# Fitting a two-helix minibinder to a bacterial DUF1905 protein

The surface this binder covers has two parts: a helical patch where hydrophobic side chains lie among charged ones, and a neighboring stretch of strands and loops. It belongs to a bacterial DUF1905 domain-containing protein. The 65-residue binder lays its first helix on the helical patch, while its second reaches across both parts.

Target sequence: MKFTAQIELRGINPYVMVSEARAQQIRPDWKRPIPVMVQVNGQPEPPARVNMMPAGDGSFLLYLNGPIRKASVTTVGDTVEVSVAFDDSYRGGPEHAMPAEFAARLDANPVAKARWDQLSPSLQKEMLRYFARLKSDEARTRNIEQALNVLNGAKDRFMARAWN

Starting binder: MLTKEEEIRFGYLVFMIEVHPAIKEAYKEKQGGEFTEESFELAFEQFKQMVEDIVDKMVEELKKQ

The predicted pose of the binder on its target:
């Protein structure tokens, strides 16, 4: 479906409102996040995958992240044409191979292995995604060392400070 | 050791790991009997995208220095 909306700001997150009537056309009687494929002013191509979030009153918030806004050359306050289609094929993103070095390090460290096994599959996938996107073997090695430190109980103080 | 960009992005991973149980419990309470693992996966994925958007902006600002 297509509709015109203004890009608004919720806190620091740009979004468009999807009325209850429009949400019903996309997925009737759905009170949970709705997986959709999105284009803003015809961009990006191919369409971006987004999960529309229930606002609590039958309407939904369709967040437009940085990649979408960059591809569509849009900003908060713009009036845009939004194209939205339901996507029932969502799978949580691609799987990434575990680096052999990481597997070996986990095998050698029972405490870290146990903590790794306790992570949800989505969090394991996210860490492996991070390793796969690093630009060099040297970067992977030092980040694997840090991951083992965290799994053994160390905390990343930078992120904790940034959220205070 | 880690580069400054790596510290920011690795900190994102640690943050997501630390908040995951609390986010799941909050979602379960809001959904009640309509909770499913699949619906939580969708909610958490959207939360991850929103946090990553902030992290990407932090890295962009770092690179301007």
């Amino acid at each position: 479906m297509k509709f015109t909306a203004q890009i608004e700001l919720r806190g620091i997150n740009p979004y468009v409102m999807v009325s209850e009537a429009r949400a019903q056309q996309i997925r009737p009687d759905w009170k949970r996040p709705i997986p959709v494929m999105v284009q803003v002013n015809g961009q990006p191509e191919p369409p971006a995958r987004v999960n529309m979030m229930p606002a609590g009153d039958g309407s939904f918030l369709l967040y437009l992240n940085g990649p979408i806004r960059k591809a569509s050359v849009t900003t908060v306050g713009d009036t845009v044409e939004v194209s939205v289609a339901f996507d029932d094929s969502y799978r949580g993103g691609p799987e990434h191979a575990m680096p052999a070095e990481f597997a070996a390090r986990l095998d050698a460290n029972p405490v870290a292995k146990a903590r790794w096994d306790q992570l949800s599959p989505s969090l394991q996938k996210e860490m492996l995604r991070y390793f796969a996107r690093l630009k060099s073997d040297e970067a992977r090695t030092r980040n694997i060392e840090q991951a083992l430190n965290v799994l053994n109980g160390a905390k990343d103080r930078f992120m904790a400070r940034a959220w205070n | 050791m880690l580069t400054k960009e790596e510290e920011i992005r690795f900190g994102y991973l640690v943050f997501m790991i630390e908040v995951h149980p609390a986010i799941k419990e909050a979602y379960k309470e809001k959904q009640g009997g309509e909770f499913t693992e699949e619906s939580f996966e969708l909610a958490f994925e959207q939360f991850k995208q929103m946090v990553e958007d902030i992290v990407d902006k932090m890295v962009e600002e770092l690179k301007k220095q």

All structures and binding effects here are computed, and only experiments could confirm them. Each variant makes one substitution in the incumbent, the best binder so far, and is compared with it.

## 1. Ile17 to Met

For the Ile17 to Met variant, predicted affinity stays level. In the first helix, Met keeps isoleucine's packing against the target's Leu119 and Leu123 and also reaches Val150. Either greasy side chain appears to suit this spot, and the starting design remains the incumbent.

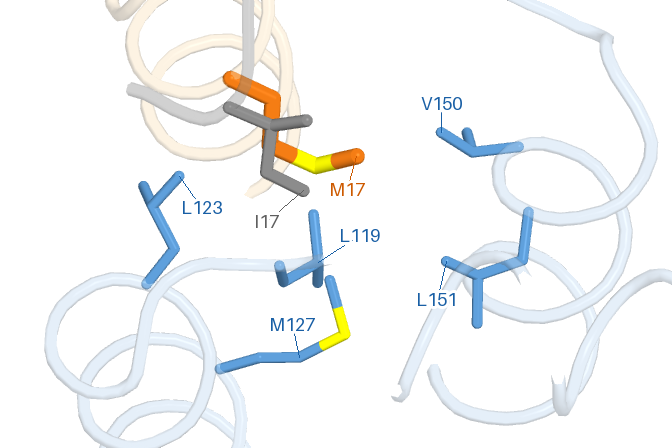
Ile17 to Met near the target's Leu119, Leu123 and Val150, with the old side chain gray, the new one orange and target residues blue. Here and below, any dashes link polar atoms that lie close in one sampled model; some don't hold up in repeat predictions, and the text doesn't count them.

## 2. Met58 to Gly

The short version for Met58 to Gly: likely no change in predicted binding. Neither residue makes a lasting target contact from this spot late in the second helix, so there seems little to lose. Met58 stays.

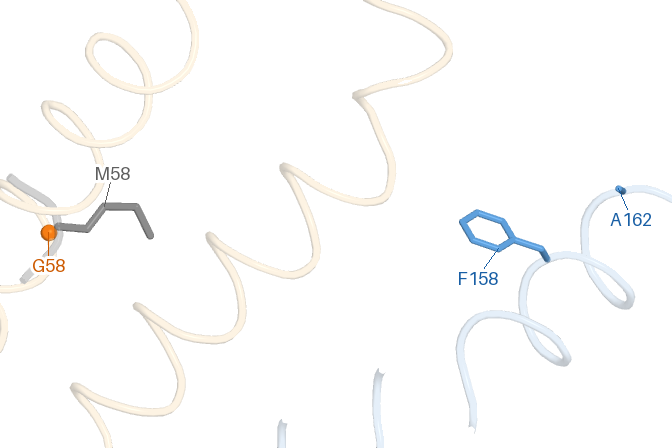
Met58 to Gly, with the target's Phe158 and Ala162.

## 3. Tyr12 to Arg

With Tyr12 to Arg, the binder is predicted to grip the target far better. Tyrosine only grazes the target's Glu126 from the first helix, whereas arginine packs against it and forms a salt bridge. That pairing plausibly outweighs repulsion from the target's nearby Arg129. Arg12 joins the incumbent.

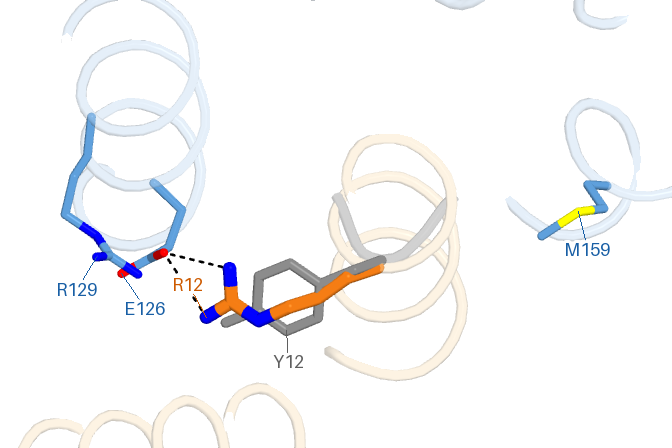
Tyr12 to Arg, with the target's Glu126 and Arg129.

## 4. Glu6 to Arg

The Glu6 to Arg variant is one to drop, with far weaker predicted binding. Early in the first helix, glutamate forms a salt bridge with the target's Arg142 and a hydrogen bond with Asn143. Arginine loses both and sets like charges together, a likely cause. The binder's Leu2 also loses its packing there.

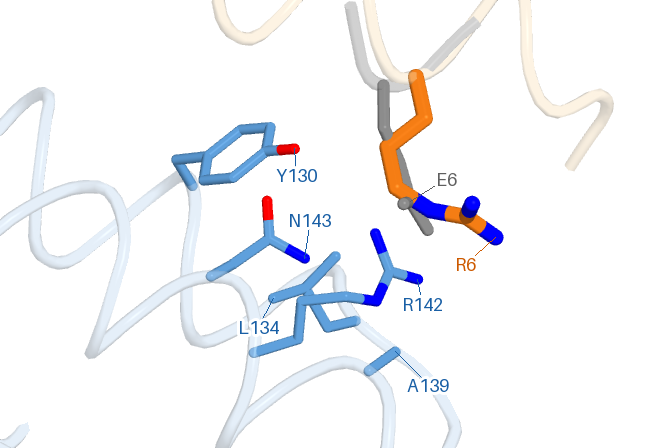
Glu6 to Arg, with the target's Arg142 and Asn143.

## 5. Glu6 to Asp

Changing Glu6 to Asp seems to hurt predicted binding badly. Aspartate keeps the charge but is one carbon shorter. It misses the target's Arg142 and Asn143, merely brushing Tyr130 and Leu134. The position apparently needs reach as well as charge, so Glu6 stays.

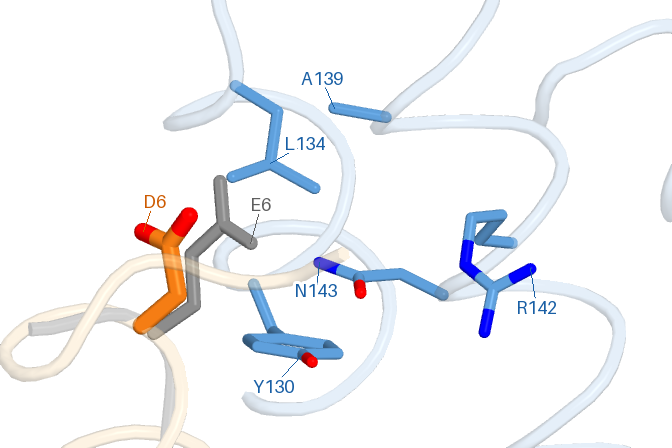
Glu6 to Asp, with the target's Tyr130, Leu134, Arg142 and Asn143.

## 6. Phe44 to Tyr

Against the incumbent, Phe44 to Tyr comes out worse in predicted binding. From the second helix, phenylalanine packs against the target's Ser122 and Leu123, while tyrosine keeps only Leu123. The added hydroxyl may fit poorly here, and Phe44 is retained.

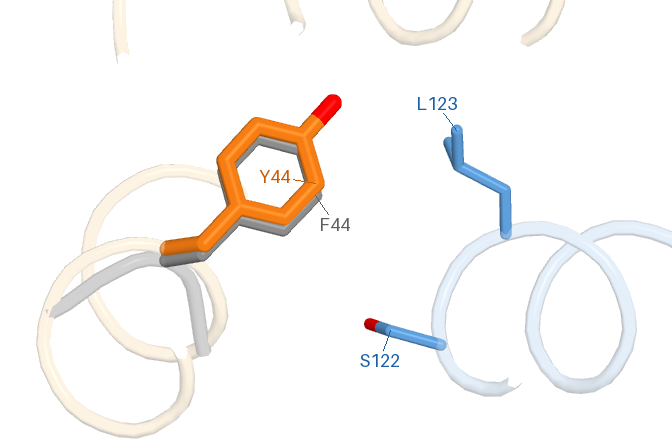
Phe44 to Tyr, with the target's Ser122 and Leu123.

## 7. Glu18 to Val

For Glu18 to Val, predicted affinity falls sharply. Glutamate hardly touches the target's Met159 and valine packs against it, so the contacts don't explain the loss. Valine's weaker preference for helices could matter in this first-helix position. Glu18 stays.

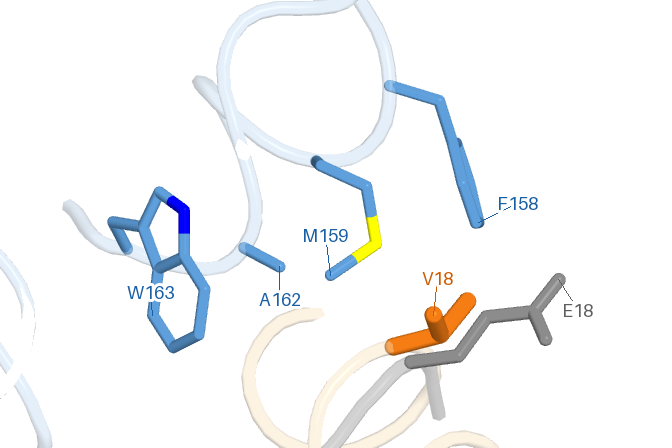
Glu18 to Val, with the target's Phe158, Met159 and Trp163.

## 8. His20 to Ser

In brief, His20 to Ser is expected to weaken binding. The histidine ring, in the first helix, rests on the target's Leu123, which serine scarcely reaches. Leaving that hydrophobic side chain less covered is a plausible cost. His20 stays.

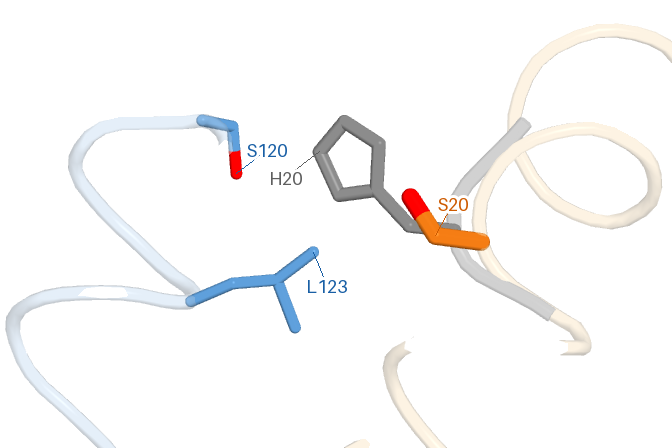
His20 to Ser, with the target's Ser120 and Leu123.

## 9. Lys48 to Met

With Lys48 to Met, the modelled grip improves. In the second helix, lysine hydrogen-bonds to the target's Ser122 and forms a salt bridge with Glu126. Methionine simply packs against both, while the binder's His20 and Glu41 gain hydrogen bonds to the target's Ser120 and Ser122, respectively.

Perhaps a neutral chain fills this space without the cost of burying a charge, especially as the binder's Arg12 already pairs with the target's Glu126. Met48 is carried forward.

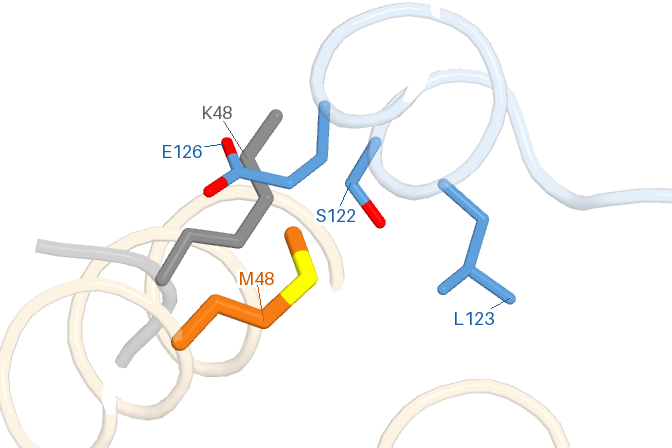
Lys48 to Met, with the target's Ser122, Leu123 and Glu126.

## 10. Met50 to Ala

The Met50 to Ala variant brings no predicted gain or loss. From the second helix, methionine packs against the target's strand residues Asn13 and Tyr63, with a backbone hydrogen bond to Asn13. Alanine only skims Asn13, suggesting those contacts add little. The incumbent keeps Met50.

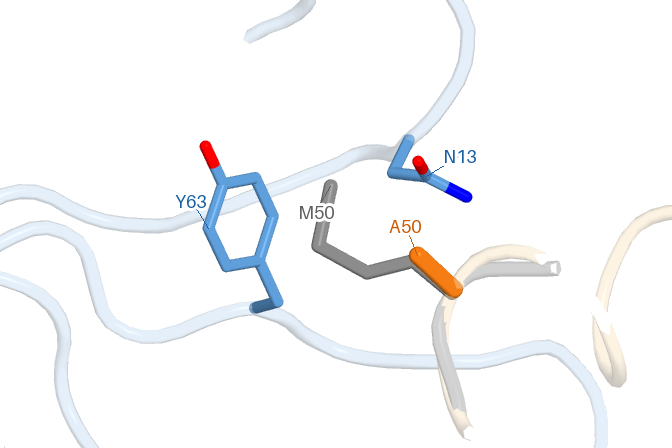
Met50 to Ala, with the target's Asn13 and Tyr63.

## 11. Met48 to Gly

Going from Met48 to Gly appears to hurt predicted binding. Packing against the target's Ser122 and Glu126 disappears, and the binder's Arg12 stops packing on Glu126 too. The gap, along with glycine's tendency to loosen helices, probably accounts for it. Met48 stays.

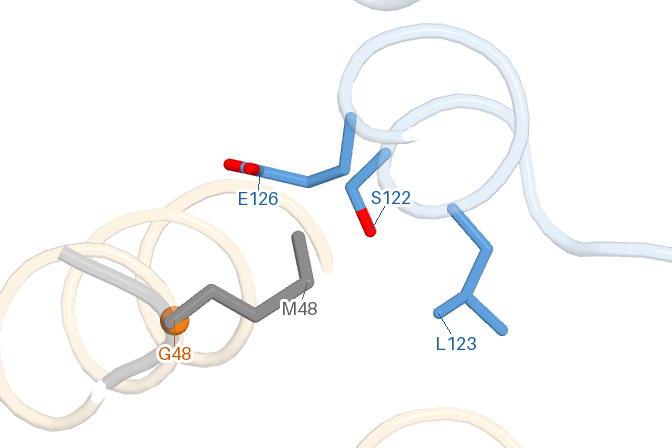
Met48 to Gly, with the target's Ser122 and Glu126.

## 12. Glu52 to Lys

Compared with the incumbent, Glu52 to Lys is computed to bind equivalently. This second-helix glutamate forms salt bridges with the target's Arg129 and Arg133 but sits near its acidic Glu126. Lysine gives up the bridges and faces like-charged Arg133, yet removes the acidic clash. The effects may cancel, and Glu52 remains.

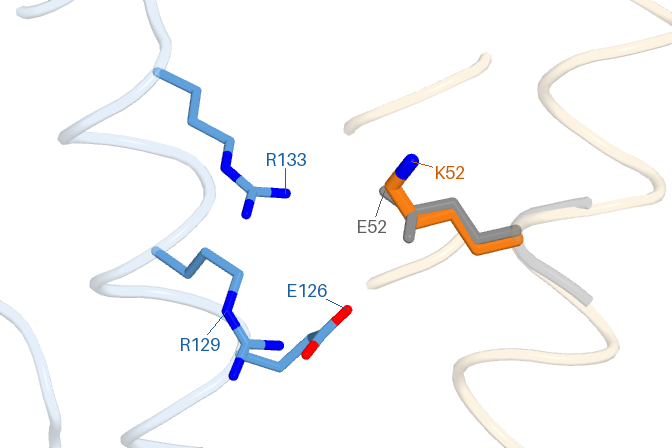
Glu52 to Lys, with the target's Glu126, Arg129 and Arg133.

## 13. Leu42 to Met

For Leu42 to Met, predicted affinity holds steady. Both second-helix residues nestle against the target's Pro33, Pro35, Asn51 and Tyr90, with a backbone hydrogen bond to Asn51. Similar size and greasiness seem sufficient. Leu42 stays.

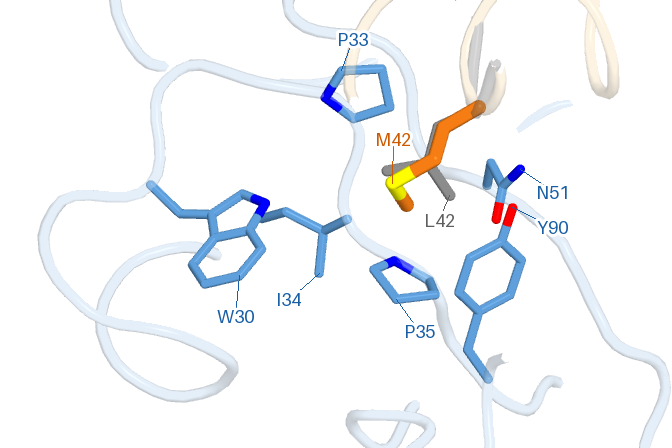
Leu42 to Met, with the target's Pro33, Pro35, Asn51 and Tyr90.

## 14. Leu42 to Lys

The short version for Leu42 to Lys: weaker predicted binding. Lysine holds none of leucine's contacts, and the binder shifts on the target. A niche lined by prolines and a tyrosine probably offers a charged group little in exchange for leaving water. Leu42 stays again.

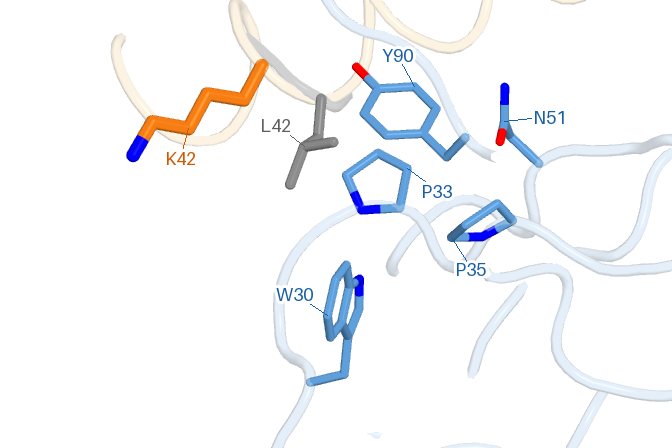
Leu42 to Lys, with the target's Pro33, Pro35, Asn51 and Tyr90.

## 15. Lys57 to Arg

With Lys57 to Arg, the binder is expected to grip about the same. Arginine adds a hydrogen bond from the second helix to the backbone of the target's Ile12, but remains a positive charge beside its Arg69. Some first-helix packing is lost, possibly offsetting the gain. Lys57 is kept.

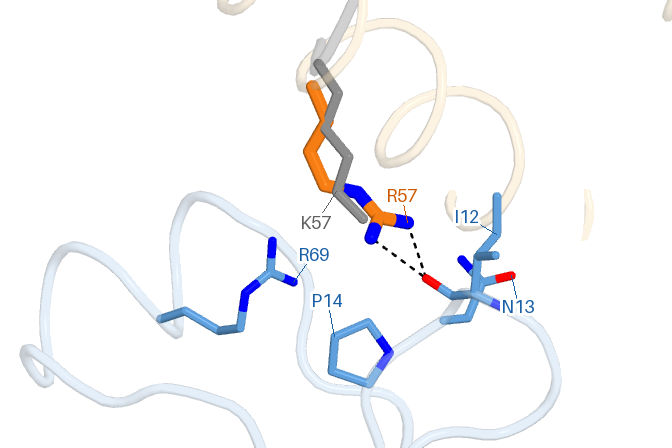
Lys57 to Arg, with the target's Ile12 and Arg69.

## 16. Ile54 to Ala

The Ile54 to Ala variant neither gains nor loses in predicted binding. Isoleucine in the second helix leans on the target's loop residue Ile12, which alanine only grazes. That contact looks dispensable, though the incumbent keeps Ile54.

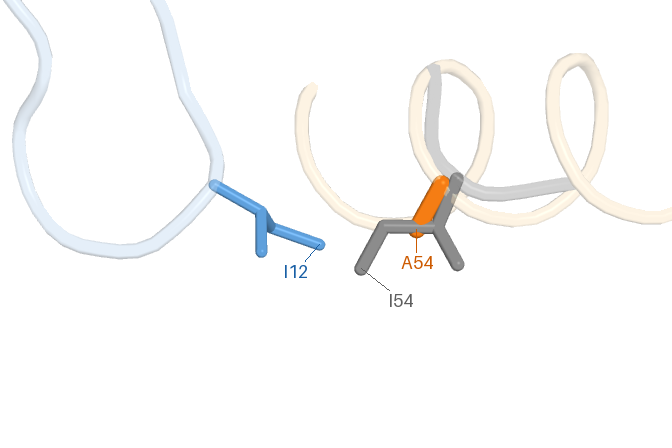
Ile54 to Ala, with the target's Ile12.

## 17. Gly11 to Leu

Swapping Gly11 to Leu seems to do nothing for predicted binding. Glycine hardly meets the target's Phe158, while leucine packs against Phe158, Met159 and Ala162. However, its first-helix neighbors Phe10 and Leu13 lose contact with the target's Val150 and Met127, respectively, so packing may just be redistributed. Gly11 stays.

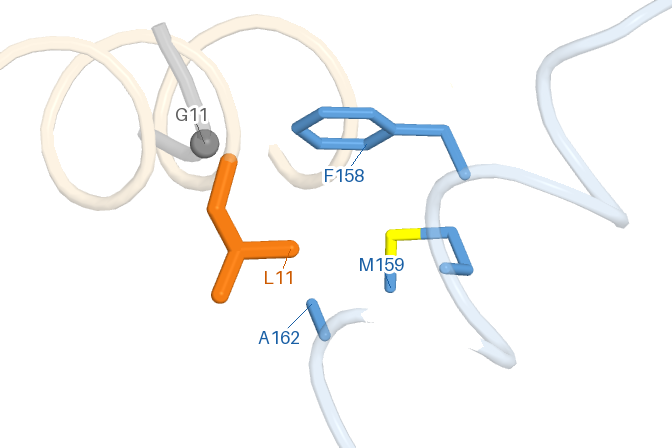
Gly11 to Leu, with the target's Phe158, Met159 and Ala162.

## 18. Phe10 to Gln

Set against the incumbent, Phe10 to Gln is predicted to bind far worse. From the first helix, phenylalanine sits among the target's Tyr130, Gln146, Ala147, Val150 and Phe158. Glutamine instead touches Asn143 and hydrogen-bonds to Gln146, and the binder changes position. A polar chain apparently cannot replace the ring in this largely hydrophobic pocket, so Phe10 stays.

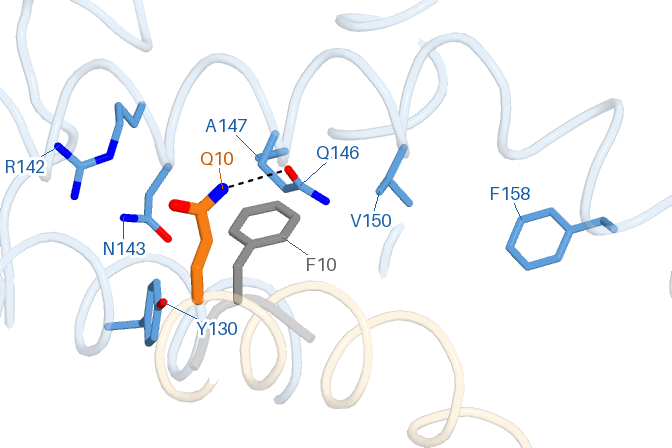
Phe10 to Gln, with the target's Tyr130, Asn143, Gln146, Val150 and Phe158.

## 19. Phe10 to Tyr

For Phe10 to Tyr, predicted affinity falls. Tyrosine keeps most of the ring's packing and hydrogen-bonds to the backbone of the target's Asn143, but loses Phe158. The binder's Leu13 and Val14 also shed contacts. Accommodating the hydroxyl may disturb the fit, and Phe10 is retained.

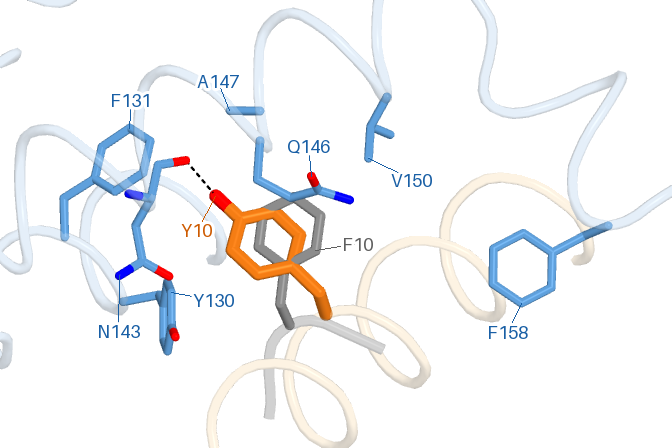
Phe10 to Tyr, with the target's Tyr130, Asn143, Val150 and Phe158.

## What this target wants

The best design carries Tyr12 to Arg and Lys48 to Met. It is predicted to bind far better than the starting binder, with a confidently modelled interface.

Final binder: MLTKEEEIRFGRLVFMIEVHPAIKEAYKEKQGGEFTEESFELAFEQFMQMVEDIVDKMVEELKKQ

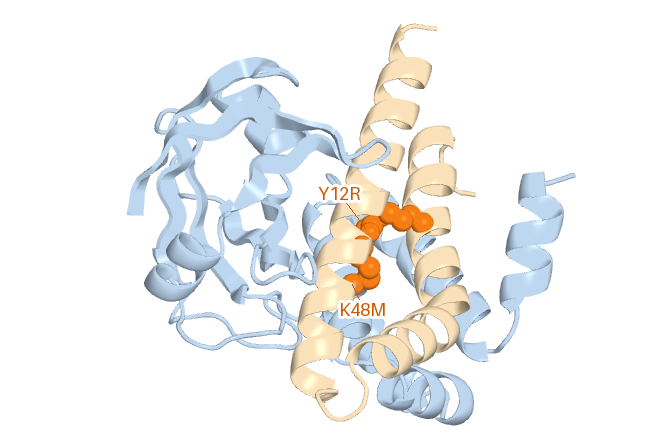
The final complex, with the target pale blue, the binder pale orange and the substituted side chains as orange spheres.

On the binder's first helix, the predictions favor Glu6, long enough to reach the target's Arg142 and Asn143, and Phe10, filling the pocket between the target's Tyr130 and Val150. They also favor Arg12 opposite the target's Glu126, His20 over its Leu123, and glutamate rather than valine at binder position 18.

On the second helix, they favor Leu or Met at position 42, Phe at 44 and Met at 48, all nonpolar side chains that pack against the target. Binder positions 11, 17, 50, 52, 54, 57 and 58 tolerate the single substitutions tried.

The predictions argue against shortening or reversing the acid at binder position 6, adding polarity to the rings at 10 and 44, placing a positive charge at 42, and cutting back the side chains at 20 and 48. An added contact or hydrogen bond alone does not ensure better predicted binding.